Reshaping a minibinder for a DUF3303 protein

The target is a DUF3303 domain-containing protein from Hymenobacter. The site in question is a face of beta strands with loops at its edges, and the binder is a miniprotein of 90 residues.

Target sequence: MTSCYTLTWFKEELAPRFAGFAVVYRSCGEGDFGTLERVEFESDALLGTLDFWSHDWLDVHVIDRVSVEERLNLFLGPDQETDKAQAIAALLGLL

Starting binder: MAKKKLKKKKVKAKNREEARKLLLEVKGELIEELKEEIERRKKAGEDIVPLIRSLQSAYAYYKPGEKEEVSEEYGERMVKEAMEEIEKLQ

Here is the predicted structure of the unmutated complex.
Amino acid sequence: MTSCYTLTWFKEELAPRFAGFAVVYRSCGEGDFGTLERVEFESDALLGTLDFWSHDWLDVHVIDRVSVEERLNLFLGPDQETDKAQAIAALLGLL
Amino acid sequence: MAKKKLKKKKVKAKNREEARKLLLEVKGELIEELKEEIERRKKAGEDIVPLIRSLQSAYAYYKPGEKEEVSEEYGERMVKEAMEEIEKLQ
């Protein structure tokens, strides 16, 4: 079963909202932990990642660049699609 | 609380379960050391961005209960690399 929140979805639907950020895409398709597609984003205020795991886990991690306090730290599973939508809305509210 | 010093550990694992356990343990210690060094650099006015990125990467590999296929060789290599990063922070 496949989540609709994927790297492809991010690039098509969400990336336009990150215009003021430096955005870097990384893939880790090797090793014993499975595969990871990561979006790293950075501004003068925030450092964050969106991790799209091969088993449909979504990890959202955003840190305040100055205080180093976590603004978001959410790890959501394959059956939490509504929670994923809420996490994305929360992320967009920080941008 | 007093700074915990990482003891030198043998990185040889008997099996995949032990390799996974060693990796998670040392990654947890790396996260603690990164947080301490970030705090020190913040107080000193030094650049913390590279360490925050290392912390975010370490969290990606430190997720309890994540399904895995950690080979003995992979686990031992990653433990060595994490221990080397810890030594650099000290």

None of these binders has been made or tested, so every structure and binding effect here is a prediction. Each mutant is built on the running best and compared with it. At first that is the starting design, which has no reliable pose on the target.

Would p.Arg53Ala/p.Ala82Val be expected to mature affinity? No, it is predicted to erode it. The binder trades a long, positive side chain in helix 3 for a methyl group and gains a branched one in helix 4. Neither design docks convincingly, so contacts cannot explain the loss.

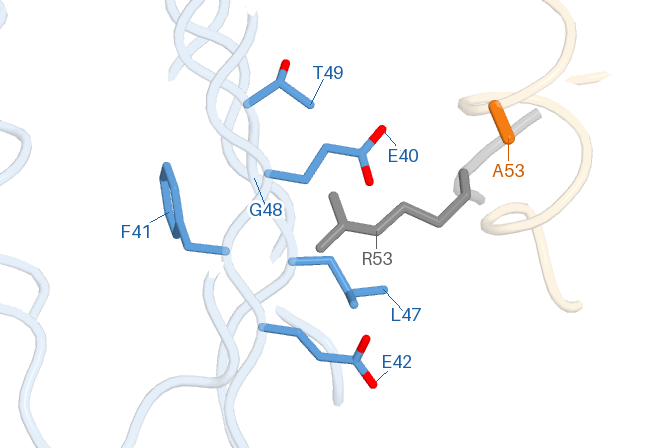
The p.Arg53Ala change near target Glu40, Glu42 and Thr49, with the old side chain gray, the new one orange and target residues blue. Throughout, dashed lines are the polar contacts of just the one model drawn; the text follows the consensus of the predictions, so the two can differ.

Would p.Val70Ser/p.Tyr74His be a gain or a loss for binding? A loss, as modelled. A binder loop valine and a helix 4 tyrosine both become smaller and more polar. That leaves less surface to bury, though the pose is too uncertain to confirm this as the cause.

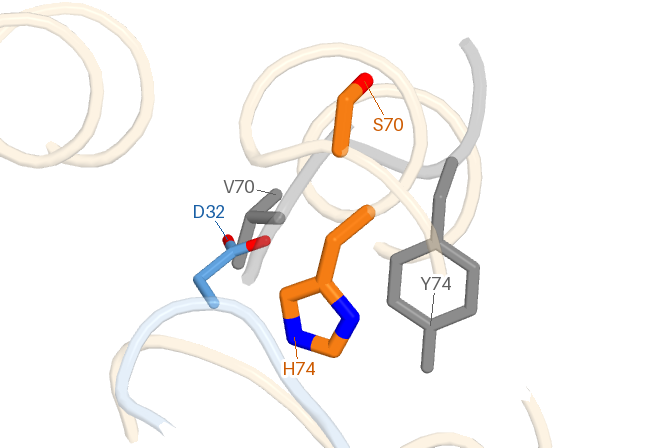
The p.Val70Ser/p.Tyr74His changes with target Asp32, the old binder laid onto the new pose.

Assume p.Leu23Ala/p.Arg53Met were introduced. Is binding predicted to drop? Yes, it is. Methionine keeps much of arginine's reach in binder helix 3 without its charge, while alanine removes hydrophobic bulk from helix 2. No dependable pose emerges, and either change could be responsible.

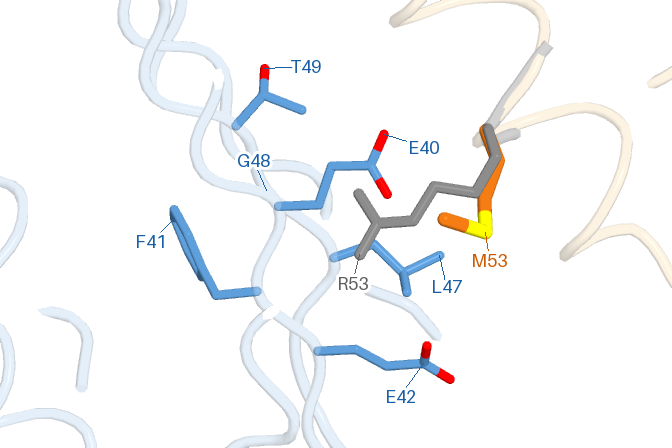
The p.Arg53Met change with target Glu40 to Glu42 and Leu47 to Thr49.

Is p.Arg53Thr/p.Glu69Tyr worth making? Probably not; binding is predicted to fall. Threonine is short and branches near the backbone, which helices tend to dislike, and the tyrosine replaces an acid in the binder's loop. The binder's placement remains unresolved, so no contact can be blamed.

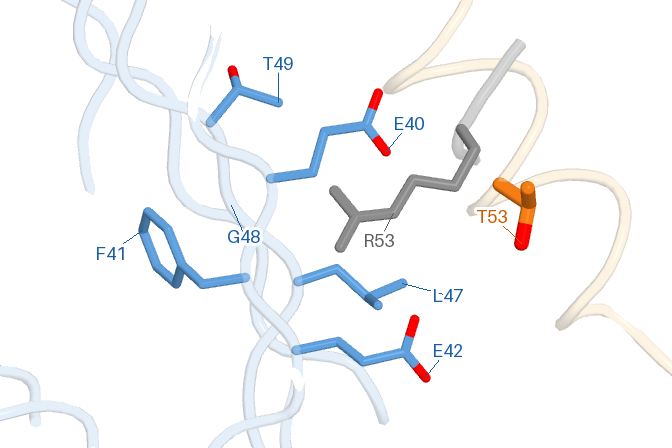
The p.Arg53Thr change with target Glu40 to Glu42 and Leu47 to Thr49.

Would p.Gln56Ser/p.Tyr61Leu count as affinity-maturing? No, computed affinity declines. Both changes shrink side chains in binder helix 3, leaving position 56 polar and position 61 without its ring. Neither version offers a trustworthy interface to inspect.

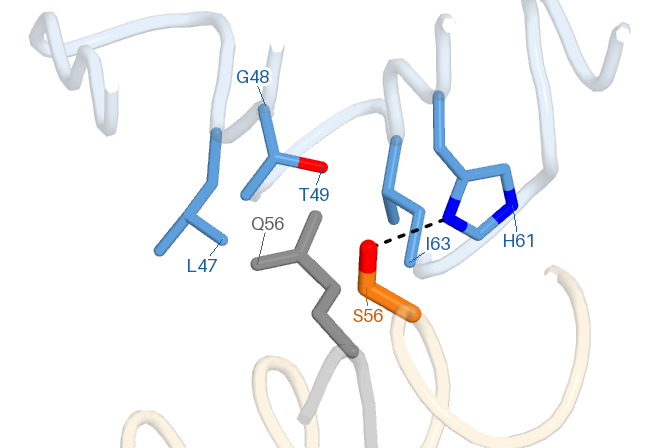
The p.Gln56Ser change with target Leu47, Gly48, Thr49, His61 and Ile63.

Does binding gain or lose from p.Lys63Ser/p.Tyr74Asn? It is predicted to lose. A lysine in binder helix 3 and a tyrosine in helix 4 give way to short polar residues, both weak helix formers. That might cost helix stability, but the docking is too doubtful to supply an explanation.

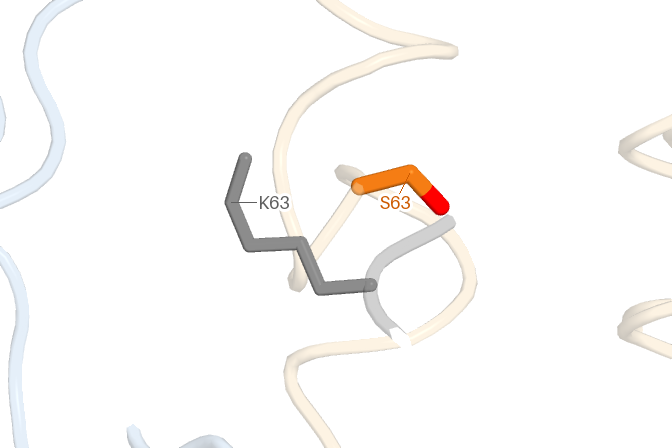
The p.Lys63Ser change, the old binder laid onto the new pose, with no target residue close enough to draw.

Suppose the binder carried p.Gln56Trp/p.Lys67Tyr. Would binding be expected to drop? Yes, a drop is predicted. Helix 3 acquires large aromatic rings yet still finds no settled position on the target. Adding bulk is evidently not enough, at least in this pairing.

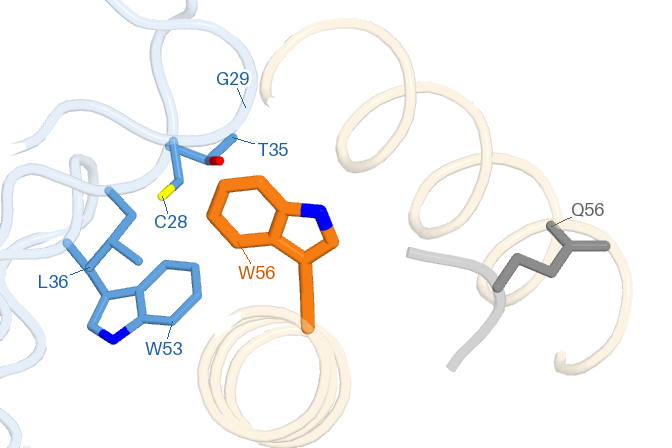
The p.Gln56Trp change with target Cys28, Leu36 and Trp53, the old binder laid onto the new pose.

What about p.Val49Gln/p.Glu68His: is it worthwhile? Probably not, since modelled binding weakens. The binder exchanges a hydrophobic residue in helix 3 for a polar one and loses a negative charge in the following loop. Without a credible pose, the reason stays open.

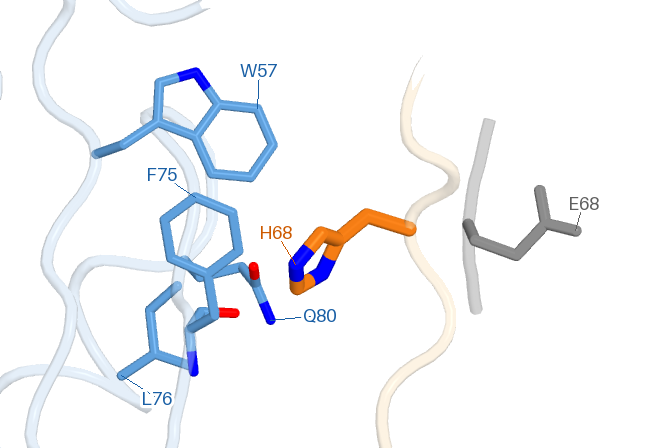
The p.Glu68His change with target Trp57, Phe75, Leu76 and Gln80, the old binder laid onto the new pose.

Should p.Arg53Leu/p.Tyr59Phe be considered a step in affinity maturation? No, predicted affinity slips. Removing a charge and a hydroxyl makes binder helix 3 greasier without securing a pose. Alanine, methionine, threonine and leucine at position 53 have all accompanied losses, hinting that arginine is useful there, although each came with another change.

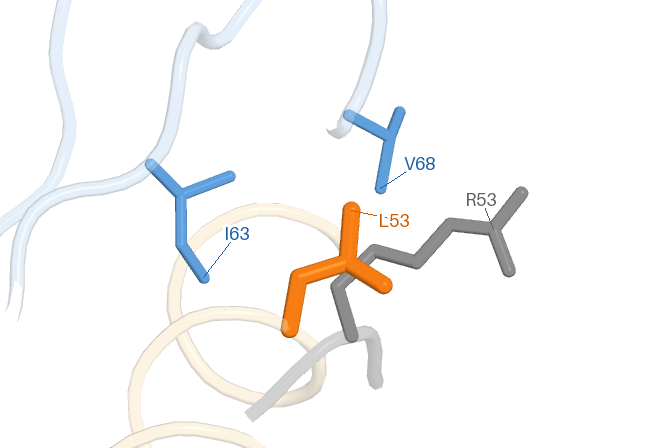
The p.Arg53Leu change with target Ile63 and Val68, the old binder laid onto the new pose.

Would p.Gln56Leu/p.Gly65Ala bring a gain or a loss? A large predicted gain. The binder now takes up a well-defined pose. Its Leu56, in helix 3, lies against target Leu47, Gly48, His61 and Ile63, while its Ala65 only grazes target Phe33.

Leucine plausibly suits this largely nonpolar patch, where glycine leaves room for a visiting side chain. Glutamine and serine may be too polar for it, and tryptophan too large. Alanine also favors a helix far more than glycine does, so it could help while touching little, and the credit cannot be divided. Both changes enter the running best.

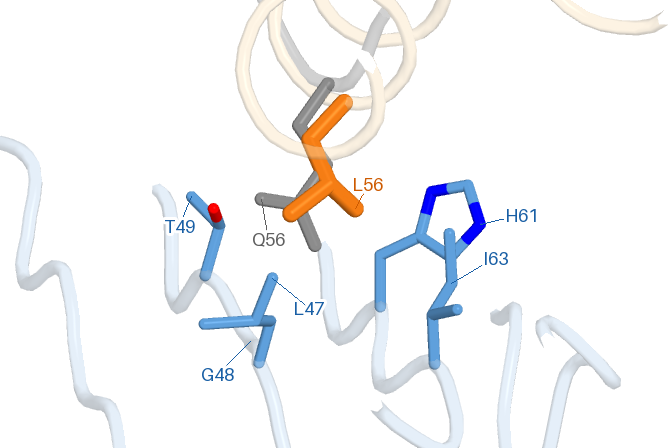
The p.Gln56Leu change with target Leu47, Gly48, Thr49, His61 and Ile63.

If p.Arg41Lys/p.Pro64Gln is introduced, is binding predicted to drop? No, it is predicted to rise. Binder position 41, in helix 2, has no lasting target contact with either residue. In helix 3, Pro64 rests on target Phe33, Trp53 and Phe75, and Gln64 keeps these while also reaching Trp57. Binder Ser57 gains a hydrogen bond to target Arg38, although some packing is lost, including binder Val49 on target Arg65 and binder Leu56 on target Leu47.

Proline lacks the backbone NH that a helix uses for hydrogen bonding, so replacing it may let helix 3 sit better on the target's aromatic rings. The lysine's share is unknown, and both changes are carried forward.

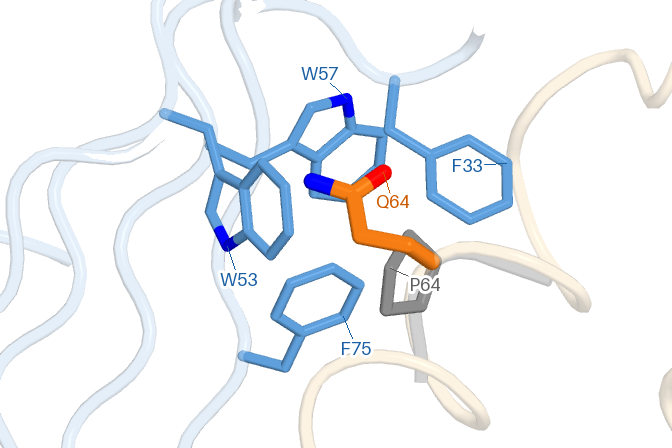
The p.Pro64Gln change with target Phe33, Trp53, Trp57 and Phe75.

Is there a case for p.Lys63Ile/p.Glu68Tyr? Probably not; a fall in binding is expected. Binder Lys63, in helix 3, forms a salt bridge with target Asp59, hydrogen bonds with His61 and Asn73, and lies against Phe75. Isoleucine only packs, on target Asn73, Leu74 and Phe75. In the binder's loop, Glu68 touches target Phe33 and hydrogen bonds to His55 and Trp57, whereas tyrosine simply leans on Trp57 and Phe75.

Binder Ser57 also loses its bond to target Arg38. Some new packing appears elsewhere, but it seems a poor exchange for well-matched polar partners. The running best stands.

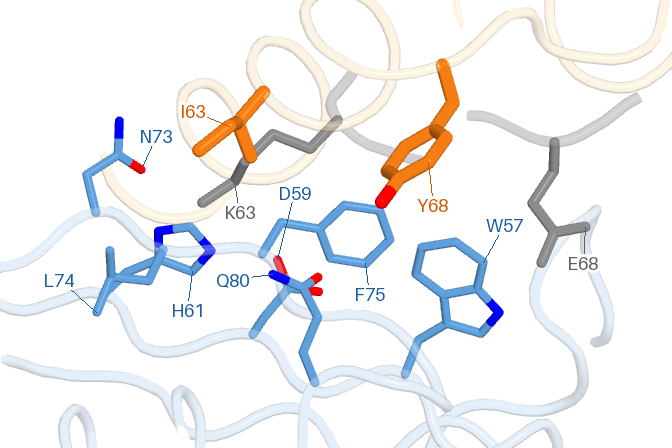
The p.Lys63Ile/p.Glu68Tyr changes with target Trp57, Asp59, His61, Asn73 and Phe75.

Would p.Leu56Pro/p.Arg77Ser be expected to mature affinity? No, predicted affinity erodes sharply. Where binder Leu56 covers target Gly48, His61 and Ile63, proline meets only Thr49 and His61. Further along helix 3, binder Lys63 loses its bonds to target Asp59 and His61, and binder Gln64 leaves target Trp57.

In helix 4, binder Arg77 only brushes target Glu30, and serine has no steady contact. The likelier culprit is therefore the proline, which may distort the main binding helix as well as covering the patch poorly.

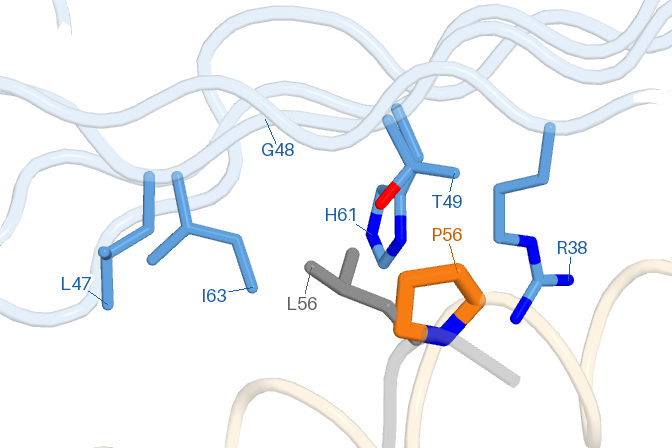
The p.Leu56Pro change with target Gly48, Thr49, His61 and Ile63.

Is p.Leu23Ile/p.Glu68Ser a gain or a loss for binding? A large loss, by prediction. Serine at binder position 68 keeps only a faint touch on target Phe33 and neither of glutamate's hydrogen bonds to His55 and Trp57. In helix 2, isoleucine gives up the marginal contact of Leu23 with target Phe33. Binder Tyr61 also comes off target Phe33 and Trp53, and the bond from binder Ser57 to target Arg38 disappears.

Histidine, tyrosine and serine at position 68 have each been part of a predicted loss. This suggests that glutamate's reach and hydrogen-bond acceptors fit here, though the isoleucine may also disturb the binder's own packing.

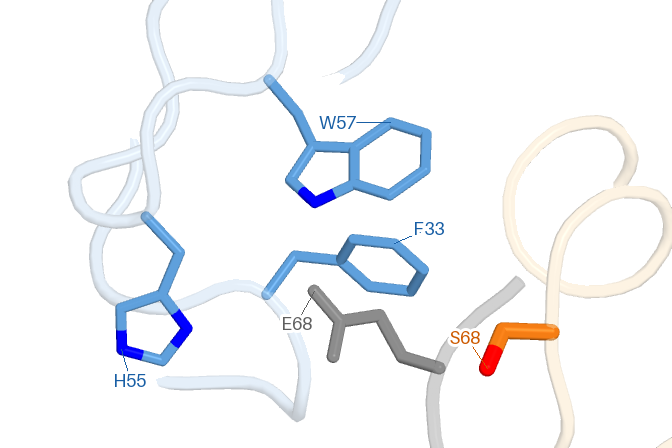
The p.Glu68Ser change with target Phe33, His55 and Trp57.

Assume p.Leu56Met/p.Tyr74Leu were introduced. Should binding be expected to drop? Yes, it is predicted to drop steeply. Methionine retains leucine's contacts with target Gly48, His61 and Ile63 and adds Leu47. In binder helix 4, however, Tyr74 lies across target Gly31, Asp32 and Phe33, and leucine keeps no steady hold on them. Binder Tyr61 also loses target Trp53, and hydrogen bonds to target Arg38 and His61 break.

The contacts point more toward the missing tyrosine, whose broad ring can cover the target's loop. The earlier predicted losses with histidine and asparagine there agree, but methionine's greater flexibility could contribute too.

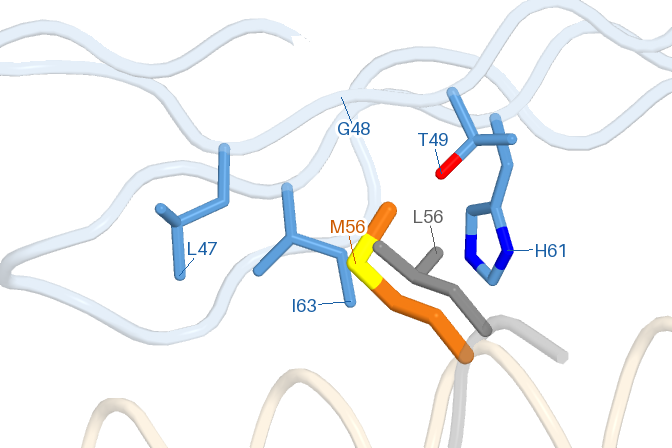
The p.Leu56Met change with target Leu47, Gly48, Thr49, His61 and Ile63.

Would p.Ser54Ala/p.Gln64Ala be worth having? Not for binding, which is predicted to stay about level. Both changes lie in binder helix 3, where position 54 has no regular target contact either way. Ala64 keeps target Phe33 and Trp53 but no longer reaches Trp57 or Phe75. Binder Ala65 and Glu68 gain packing on target Phe33 and His55 respectively, while binder Arg53 loses a hydrogen bond to target Thr49.

Glutamine's extra reach thus looks dispensable, and its earlier benefit, if any, may have come from displacing proline. The running best is kept.

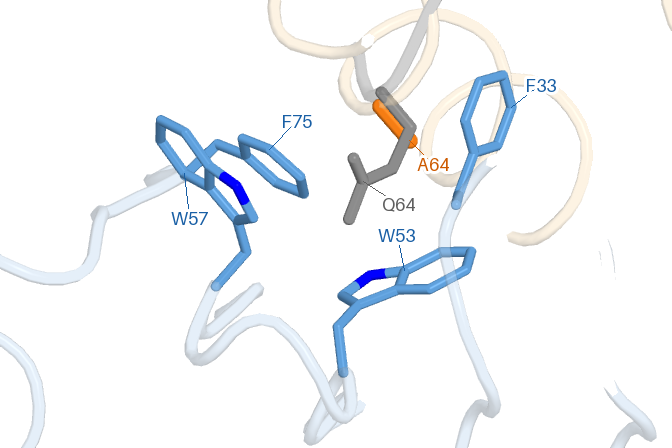
The p.Gln64Ala change with target Phe33, Trp53, Trp57 and Phe75.

Could p.Lys67Glu/p.Val70Lys be called affinity-maturing? No, computed affinity falls a long way. At the end of binder helix 3, glutamate still lies on target Trp57 and Phe75 as lysine does, but with the opposite charge. In the binder's loop, Val70 packs on target Phe33, and lysine makes no lasting contact. Binder Tyr61 also loses target Phe33, Gln64 loses target Trp57, and Glu68 loses its bond to target His55.

Aromatic faces generally favor a cation over an anion, and a compact nonpolar residue probably covers Phe33 better than lysine or the earlier serine. Either effect could be behind the result.

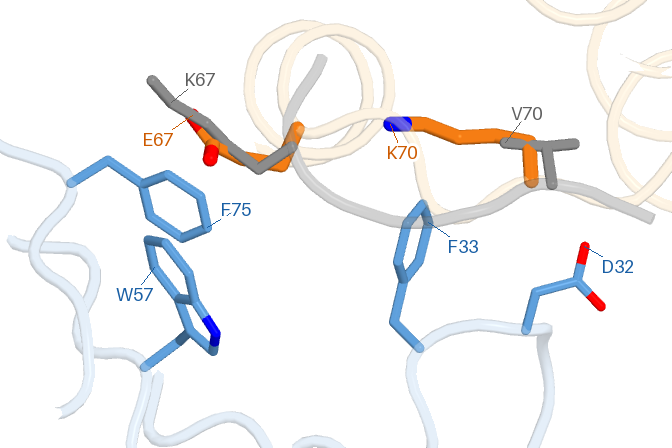
The p.Lys67Glu/p.Val70Lys changes with target Asp32, Phe33, Trp57 and Phe75.

The best design overall is p.Arg41Lys/p.Gln56Leu/p.Pro64Gln/p.Gly65Ala. It has a well-defined modelled interface and is predicted to bind far better than the start.

Final binder: MAKKKLKKKKVKAKNREEARKLLLEVKGELIEELKEEIERKKKAGEDIVPLIRSLLSAYAYYKQAEKEEVSEEYGERMVKEAMEEIEKLQ

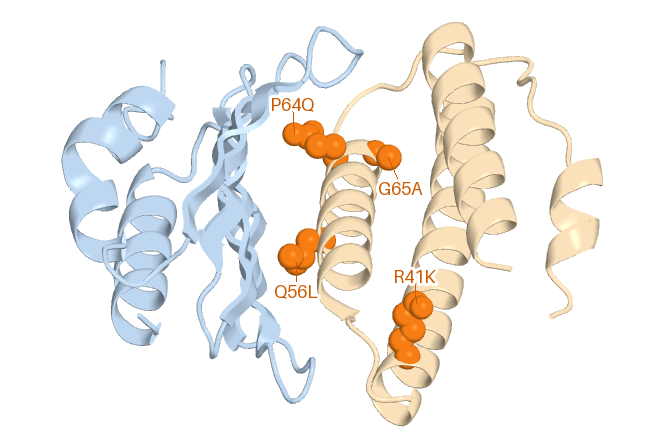
The whole final complex, with the target pale blue, the binder pale orange and side chains that differ from the start as orange spheres.

The predictions favor a binder that lays an unbroken helix across the target's strands. At one end, they favor a medium-sized hydrophobic residue, leucine at binder position 56, over target Gly48, His61 and Ile63. Binder Val49 and Ile52 extend that cover to target Leu47, and Ile38 joins Ile52 on target Val68. At the other end, target Phe33, Trp53, Trp57 and Phe75 are covered collectively by binder Tyr61, Gln64, Lys67 and Val70, with the ring of Tyr74 over the target's Gly31 to Phe33 loop. Position 64 appears to accept alanine as well as glutamine.

Around these patches, the predictions favor long charged side chains with matching partners. Binder Arg53 pairs with target Glu42 and bonds to Thr49 and nearby backbone, Lys63 meets target Asp59, His61 and Asn73, and Glu68 meets target His55 and Trp57. Binder Ser57 and Ser71 add hydrogen bonds to target Arg38 and Asp32.

Since every mutant carries paired changes, the cautions are inferences. The predictions argue against proline or glycine within helix 3, polar or oversized residues at 56, and giving up the charges at 53, 63 and 68. They also discourage an acid at 67, a polar residue at 70 and anything smaller than tyrosine at 74.